Scientist: We start from a nanobody of 121 residues, and the target is a putative redox protein from Lachnospiraceae bacterium JC7.

The target sequence is MESVKDIDVRGLSCPEPVMITTMALKKYKGQALRVIASEAHVSTNVQKLLKKNNIAFELSNESNDYVISFTA

The starting nanobody is QVQLVESGGGLVQAGDSLRLSCAASGLTYTPDAMGWFRQAPGREREFVASIDDSGRPDYGTDSVKGRFAISRDNAKNTMYLQMNSLKPEDTAVYYCAAIRFSPSGRVSSYWGQGTQVTVSS

Computed backbone of the complex, before any changes:
């Protein structure tokens, strides 16, 4: 596994980040992804989506951004 | 310039079938994925089905699996959702979407205005 695909949802309004992440989970099944969000509530909603799909993830911070890392 | 237009919604009885269409115009490329979401009053939008640029389908809940079939005509940039054995619980506004994931991580997304599907008992 060489590369991680970034999914940049910074600046997007709800419900777009969760809907985009849903589609990414289907398109990139089995691949390492990072969802990049600028707001805490967007990060929380992405995490809830991943939990509902039984996907383990790591949360980290990069320059005030929330980075959610997981395998789709 | 890019527009997604849903059609095929309406009022039907439980057990009936409907076929939804989503026509995309203004696209100069094949989206990485197209899909259907639905929203019933007082509920959050729910994933229904998706189809990627290779024609690989996926479905949301077990309640739609086996009753709904998604398909795509890339020559016409049109996506279809065949809905069979409809139930009152399928009543919702159905939205189509087209998504492109750039190599840089940027996302281009397009959404239709929605079409109402009402299933009466």
């Amino acid at each position: 596994m060489e590369s991680v695909k970034d999914i940049d949802v910074r600046g997007l309004s709800c419900p777009e980040p969760v809907m985009i992440t849903t589609m990414a989970l289907k398109k990139y099944k089995g691949q390492a992804l990072r969802v990049i969000a600028s707001e805490a509530h967007v990060s929380t909603n992405v995490q809830k989506l991943l939990k509902k799909n039984n996907i383990a993830f790591e949360l980290s911070n990069e320059s005030n951004d929330y980075v959610i890392s997981f395998t789709a | 310039q890019v527009q997604l237009v849903e059609s095929g919604g309406g009022l039907v009885q439980a057990g009936d079938s409907l076929r939804l269409s989503c026509a995309a115009s203004g696209l100069t490329y094949t989206p990485d994925a197209m899909g259907w979401f639905r929203q019933a009053p007082g509920r959050e939008r729910e994933f229904v089905a998706s189809i990627d640029d290779s024609g690989r389908p996926d479905y949301g809940t077990d309640s739609v699996k086996g009753r709904f079939a998604i398909s795509r005509d890339n020559a016409k940039n049109t996506m279809y959702l065949q809905m069979n054995s409809l139930k009152p619980e399928d009543t919702a506004v159905y939205y189509c979407a087209a998504i492109r994931f750039s190599p840089s991580g940027r996302v281009s997304s397009y959404w239709g205005q929605g079409t109402q599907v009402t299933v009466s008992s």

How does it sit?

Colleague: Every structure and change in binding here is a prediction, with nothing measured. Numbering runs sequentially along each chain, without an antibody scheme. The binder's framework residues F37, R45, F47 and W111 cover a target helix around M19, T22, M23 and K26. In CDR2, D53 forms a salt bridge with target K27. In CDR3, I99 meets target M23, while F101 lies among target K5, I7, I20, M23, A24 and Y28. Each round alters the best design so far, the template.

Scientist: Does F101E make it a weaker binder?

Colleague: No, predicted binding is about unchanged. Glutamate gives up the ring's broad hydrophobic contact but forms a salt bridge with target K5. The pose shifts and binder D32 and I99 reach target Y28, which may compensate. The template stays.

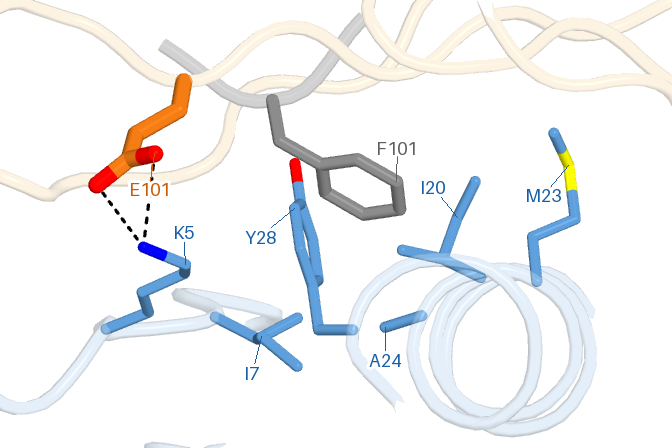
F101E beside target K5, I7 and Y28, with the old side chain gray, the new one orange and target residues blue. Each close-up shows one of several predicted models, with close polar atoms joined by dashes; only those that persist from model to model count as bonds in the text.

Scientist: How does G35S/R56K alter the interaction?

Colleague: It is predicted to diminish it. Serine in CDR1 adds contact with target M23, but lysine in CDR2 loses the arginine's hydrogen bond to the target K27 backbone. Either substitution could be responsible, and neither is kept.

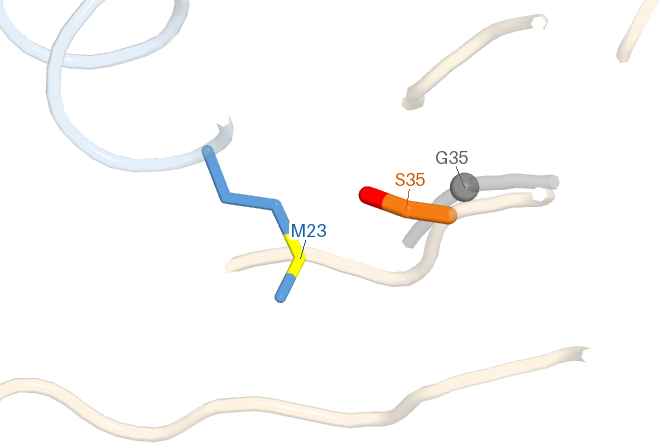
G35S next to target M23.

Scientist: Does R56P/I99V strengthen the hold?

Colleague: No, modelled binding stays roughly where it was, so the template stands. Valine still meets target M23, and binder D58 gains a salt bridge with target K26. Proline also loses the bond to target K27, so that bond appears dispensable.

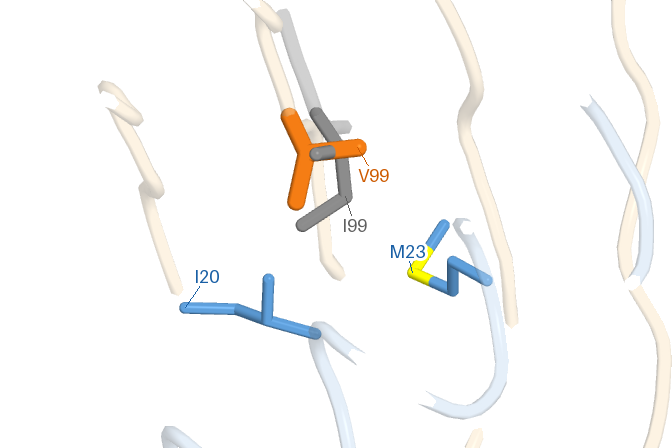
I99V with target I20 and M23.

Scientist: Does the S109G variant bind more tightly or more loosely?

Colleague: More tightly, by prediction, and it becomes the template. This CDR3 serine only grazed target E16 and I20. With glycine the pose shifts: binder I99 reaches target A24 and Y28, and D52 meets target K27, while F101 leaves target I7, I20 and A24. Removing the side chain may let the binder settle differently against the helix.

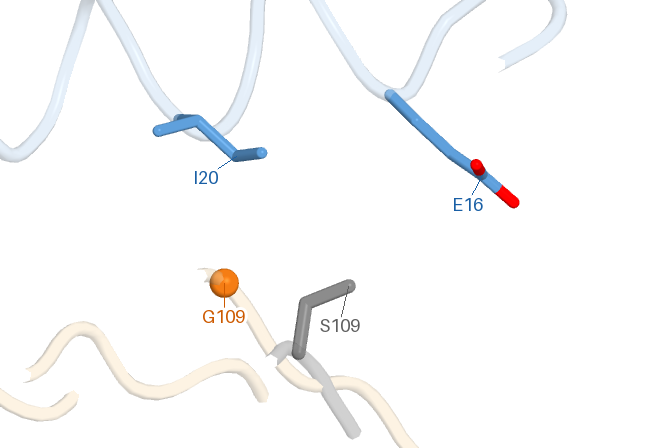
S109G near target E16 and I20.

Scientist: Does G35M/R106S weaken binding?

Colleague: Yes, it is predicted to be much weaker, and is dropped. Position 106 in CDR3 hardly reaches target D6 either way. Methionine presses against target M23, the pose moves, and binder F37 loses target T22 and M23. Crowding at 35 is plausible, though not isolated.

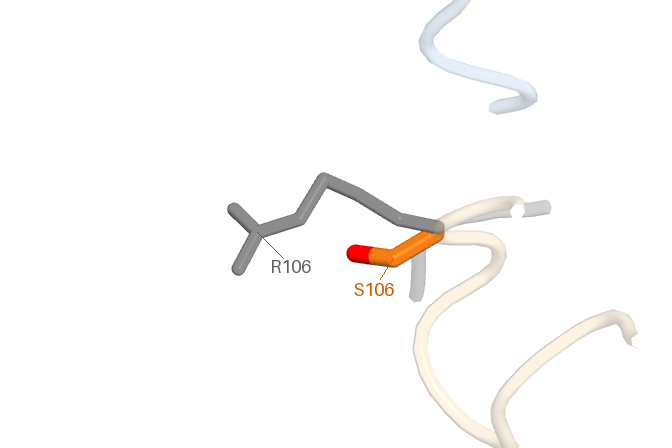
R106S, with the old binder laid onto the new pose and no target residue close enough to draw.

Scientist: What does F101L do to the interaction?

Colleague: It enhances it in the model, and is carried forward. In this template the phenylalanine contacts only target K5, whereas leucine reaches both K5 and Y28. The smaller, branched side chain probably fits better between the lysine's carbon chain and the tyrosine ring.

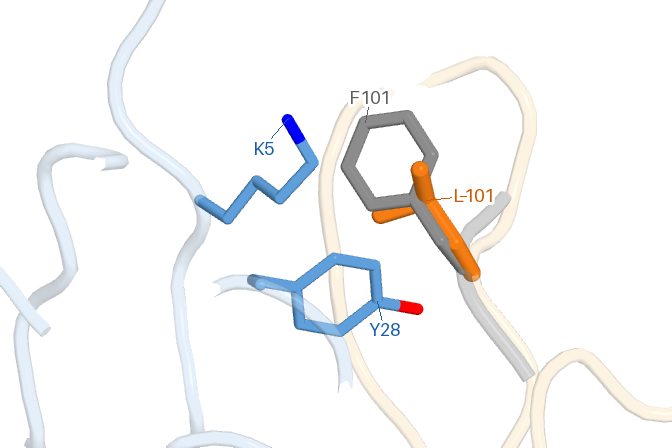
F101L with target K5 and Y28.

Scientist: Does I99V alone strengthen the hold?

Colleague: No, predicted binding gets weaker, so isoleucine stays. It now spans target I20, M23, A24, K27 and Y28, and valine, one carbon shorter, keeps only M23. Valine was probably tolerated in the earlier pair because isoleucine then had only M23 to hold.

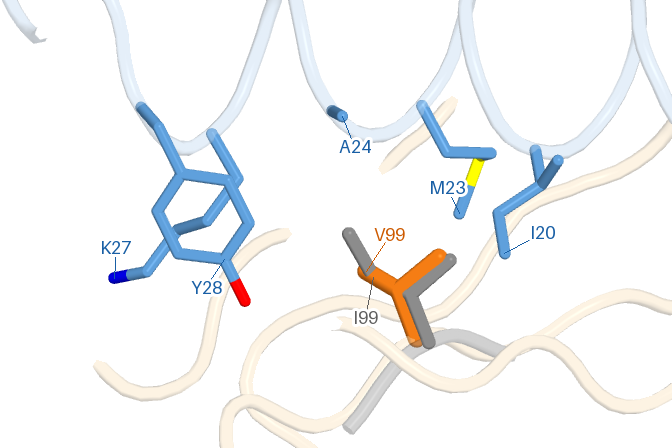
I99V among target I20, M23, A24, K27 and Y28.

Scientist: Is I99L tighter or looser than the template?

Colleague: Looser, the prediction says, and it is not kept. Leucine retains target I20, M23 and A24 but misses K27 and Y28. It is the same size as isoleucine, so the position of the branch seems to matter.

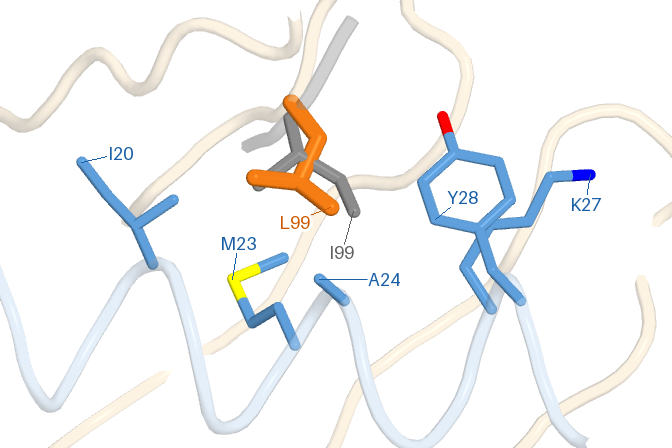
I99L among target I20, M23, A24, K27 and Y28.

Scientist: Does G35S by itself make a weaker binder?

Colleague: No, computed binding is about the same, and glycine stays. Serine gains contact with target M23, while binder I99 loses target A24. A small side chain seems tolerable here. That casts suspicion on R56K in the earlier pair, though the template has since changed.

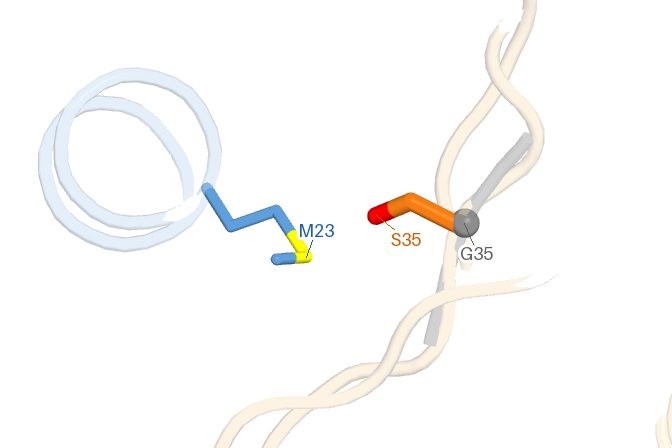
G35S beside target M23.

Scientist: How does D32T/V107M change the interaction?

Colleague: The predicted interaction is greatly diminished, and both are discarded. Threonine in CDR1 loses the aspartate's hydrogen bond to target Y28. Methionine in CDR3 keeps valine's contacts with target I7 and Y28 and its backbone bond to D6, but binder I99 loses target K27 and Y28. The lost bond, the longer side chain or both could be to blame.

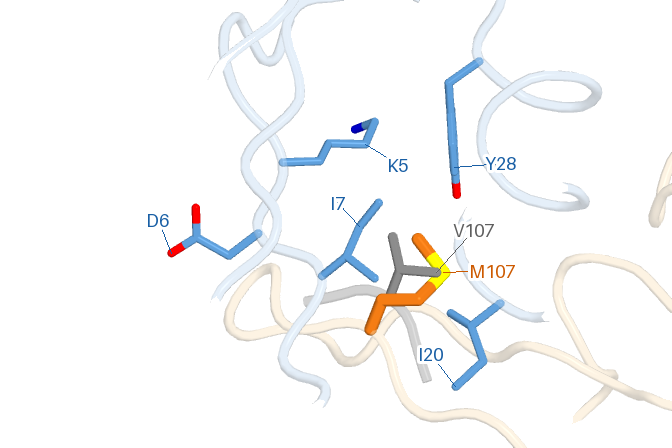
V107M near target D6, I7 and Y28.

Scientist: Does D58Y strengthen binding?

Colleague: No, it is expected to be far weaker, so aspartate stays. Tyrosine lies against target T22 and K26 but cannot keep the salt bridge to K26, and the binder takes a different pose. A compact acid appears to suit this lysine better than a bulky ring.

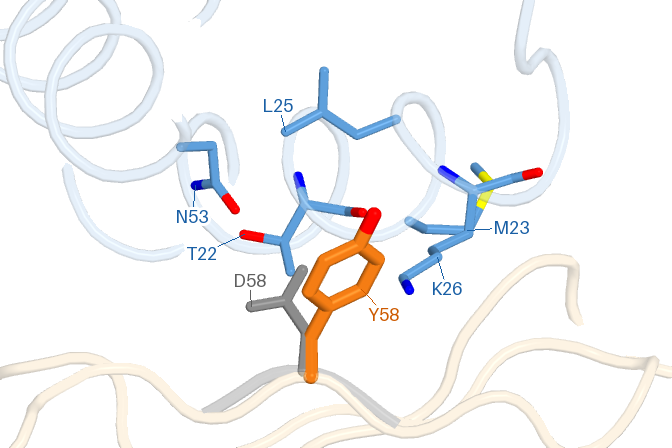
D58Y near target T22 and K26, with the old binder laid onto the new pose.

Scientist: Does D32L/D52Y bind more tightly or more loosely?

Colleague: Far more loosely, as modelled, and it is rejected. The template's D32 hydrogen-bonds to target Y28, and its D52 forms a salt bridge with target K27. Removing both acids probably costs that polar anchoring, but the variant cannot be placed reliably, so its contacts are unknown.

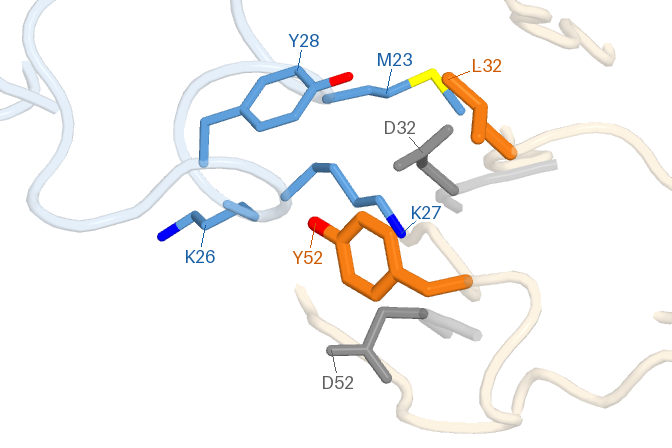
D32L/D52Y near target K26, K27 and Y28.

Scientist: Does I99T/R100Y weaken the binder?

Colleague: Yes, severely in the prediction, so the template is unchanged. Threonine keeps only target M23, and tyrosine loses the arginine's faint contact with target Y28. The salt bridge from binder D52 to target K27 also goes. A small polar residue at 99 is a likely cause, although R100Y may contribute.

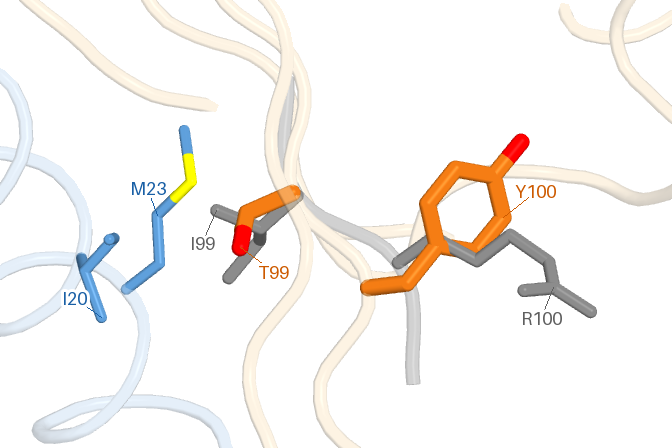
I99T/R100Y with target I20 and M23, the old binder laid onto the new pose.

Scientist: What is the effect of D32K/G35F?

Colleague: Predicted binding is sharply diminished, and neither is kept. Lysine loses the hydrogen bond to target Y28 and brings a positive charge near target K27. Phenylalanine reaches target M23 and K26, but binder F47 loses target T22 and L101 loses target Y28. Repulsion and crowding are both plausible.

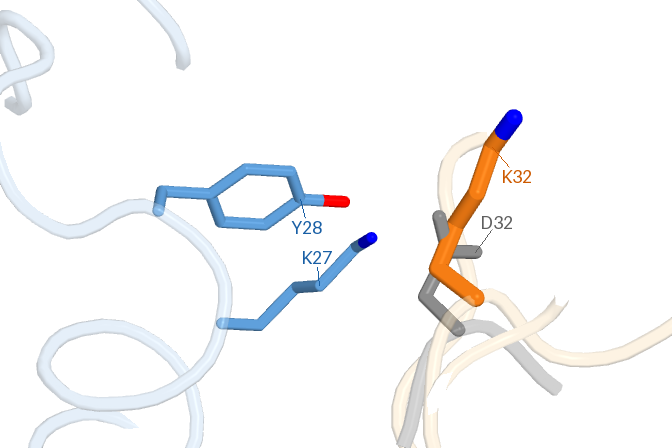
D32K beside target K27 and Y28.

Scientist: Does V107Y improve the hold?

Colleague: No, computed binding gets much weaker, and it is set aside. Tyrosine adds contact with target I20 and a hydrogen bond to Y28, but loses the backbone bond to D6. Binder I99 also loses target A24 and K27, and the D52 salt bridge breaks. The ring seems to gain its contacts at the expense of others.

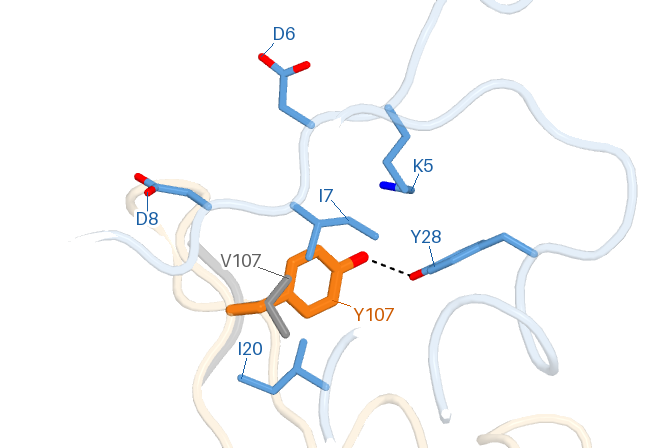
V107Y near target D6, I7, I20 and Y28, with the old binder laid onto the new pose.

Scientist: Is I99Y tighter or looser?

Colleague: Much looser, by prediction, so isoleucine remains. Tyrosine lies along target E16, M19 and I20, hydrogen-bonding to E16, and abandons M23, A24, K27 and Y28. The pose shifts and binder F37 loses target T22 and M23, suggesting the ring is too large for isoleucine's place.

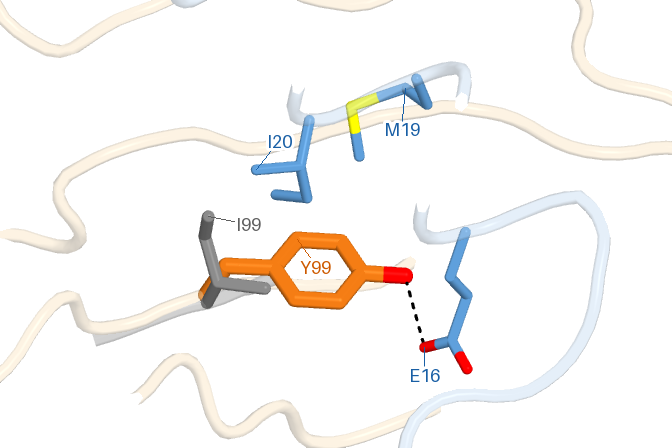
I99Y with target E16, M19 and I20, the old binder laid onto the new pose.

Scientist: Does A97V make binding weaker?

Colleague: No, modelled binding hardly changes, and alanine stays. At the base of CDR3, valine turns a marginal contact with target M19 into a firm one, while binder I99 loses target K27. These may cancel out.

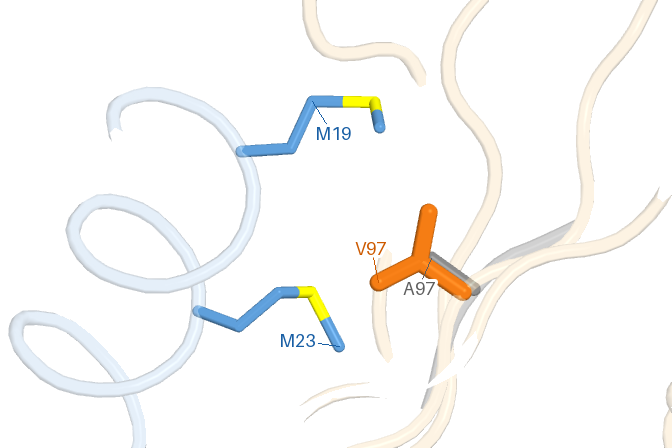
A97V with target M19 and M23.

Scientist: How does T30P/V107I alter the interaction?

Colleague: It is predicted to enhance it, and the pair enters the template. Isoleucine keeps target I7, Y28 and the backbone bond to D6, and adds K5, though binder I99 loses target Y28. Position 30 makes no lasting target contact before or after, but proline might stiffen CDR1. The credit cannot be divided.

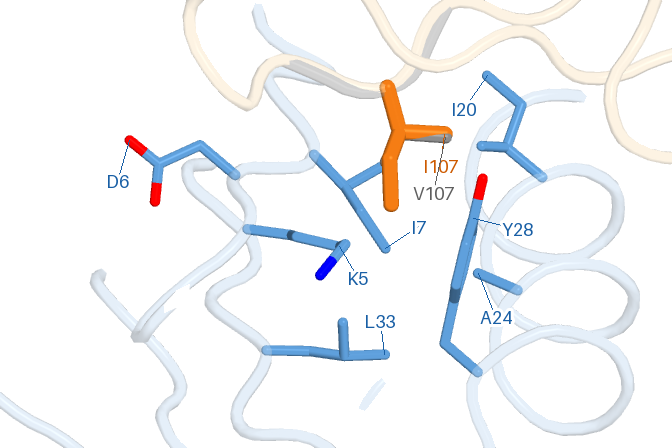
V107I among target K5, D6, I7 and Y28.

Scientist: Does G109S strengthen the hold?

Colleague: No, predicted binding becomes far weaker, so glycine is retained. Serine makes firmer contact with target I20, but binder F37 loses target T22, R45 loses target M19, and D52 loses its salt bridge to target K27. Even a small side chain here seems to prop the surfaces apart.

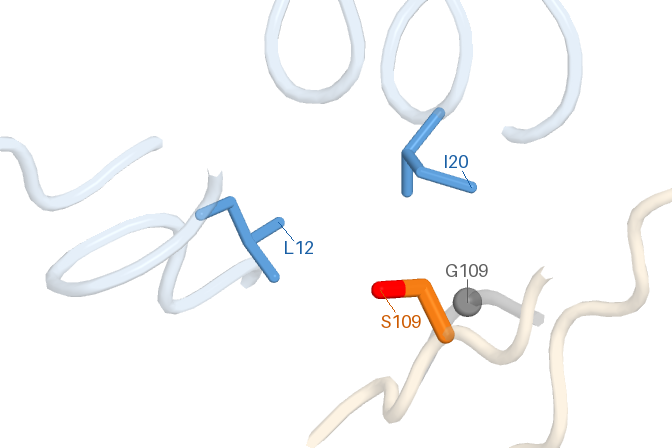
G109S near target L12 and I20.

Scientist: Which design is best overall?

Colleague: The one carrying T30P/F101L/V107I/S109G. It is predicted to bind far better than the start, with a confidently modelled interface.

Its sequence is QVQLVESGGGLVQAGDSLRLSCAASGLTYPPDAMGWFRQAPGREREFVASIDDSGRPDYGTDSVKGRFAISRDNAKNTMYLQMNSLKPEDTAVYYCAAIRLSPSGRISGYWGQGTQVTVSS

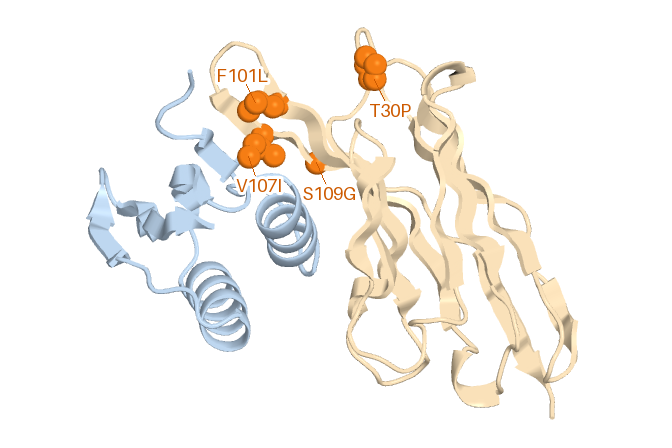
The final complex, with the target pale blue, the binder pale orange and side chains that differ from the start as orange spheres.

Scientist: What does this target want from a binder?

Colleague: The predictions favor hydrophobic cover for its helix, with binder F37, R45 and F47 over target M19, T22 and M23, W111 against E16 and I20, and isoleucine at 99 against I20, M23 and A24. They favor medium, branched side chains, L101 and I107, around target K5 and Y28, with backbone hydrogen bonds from binder 105 and 107 to target D6. Glycine at 109 appears to let the surfaces close. Acids suit the target's lysines: binder D52 and D53 at K27, and D58 at K26.

They disfavor tyrosine at binder 58, 99 or 107, valine or leucine at 99 in this pose, and serine at 109. Bulk at 35 and replacing D32 also look unfavorable, though both appear only in paired substitutions. An added contact is of little predicted use if it displaces those around it.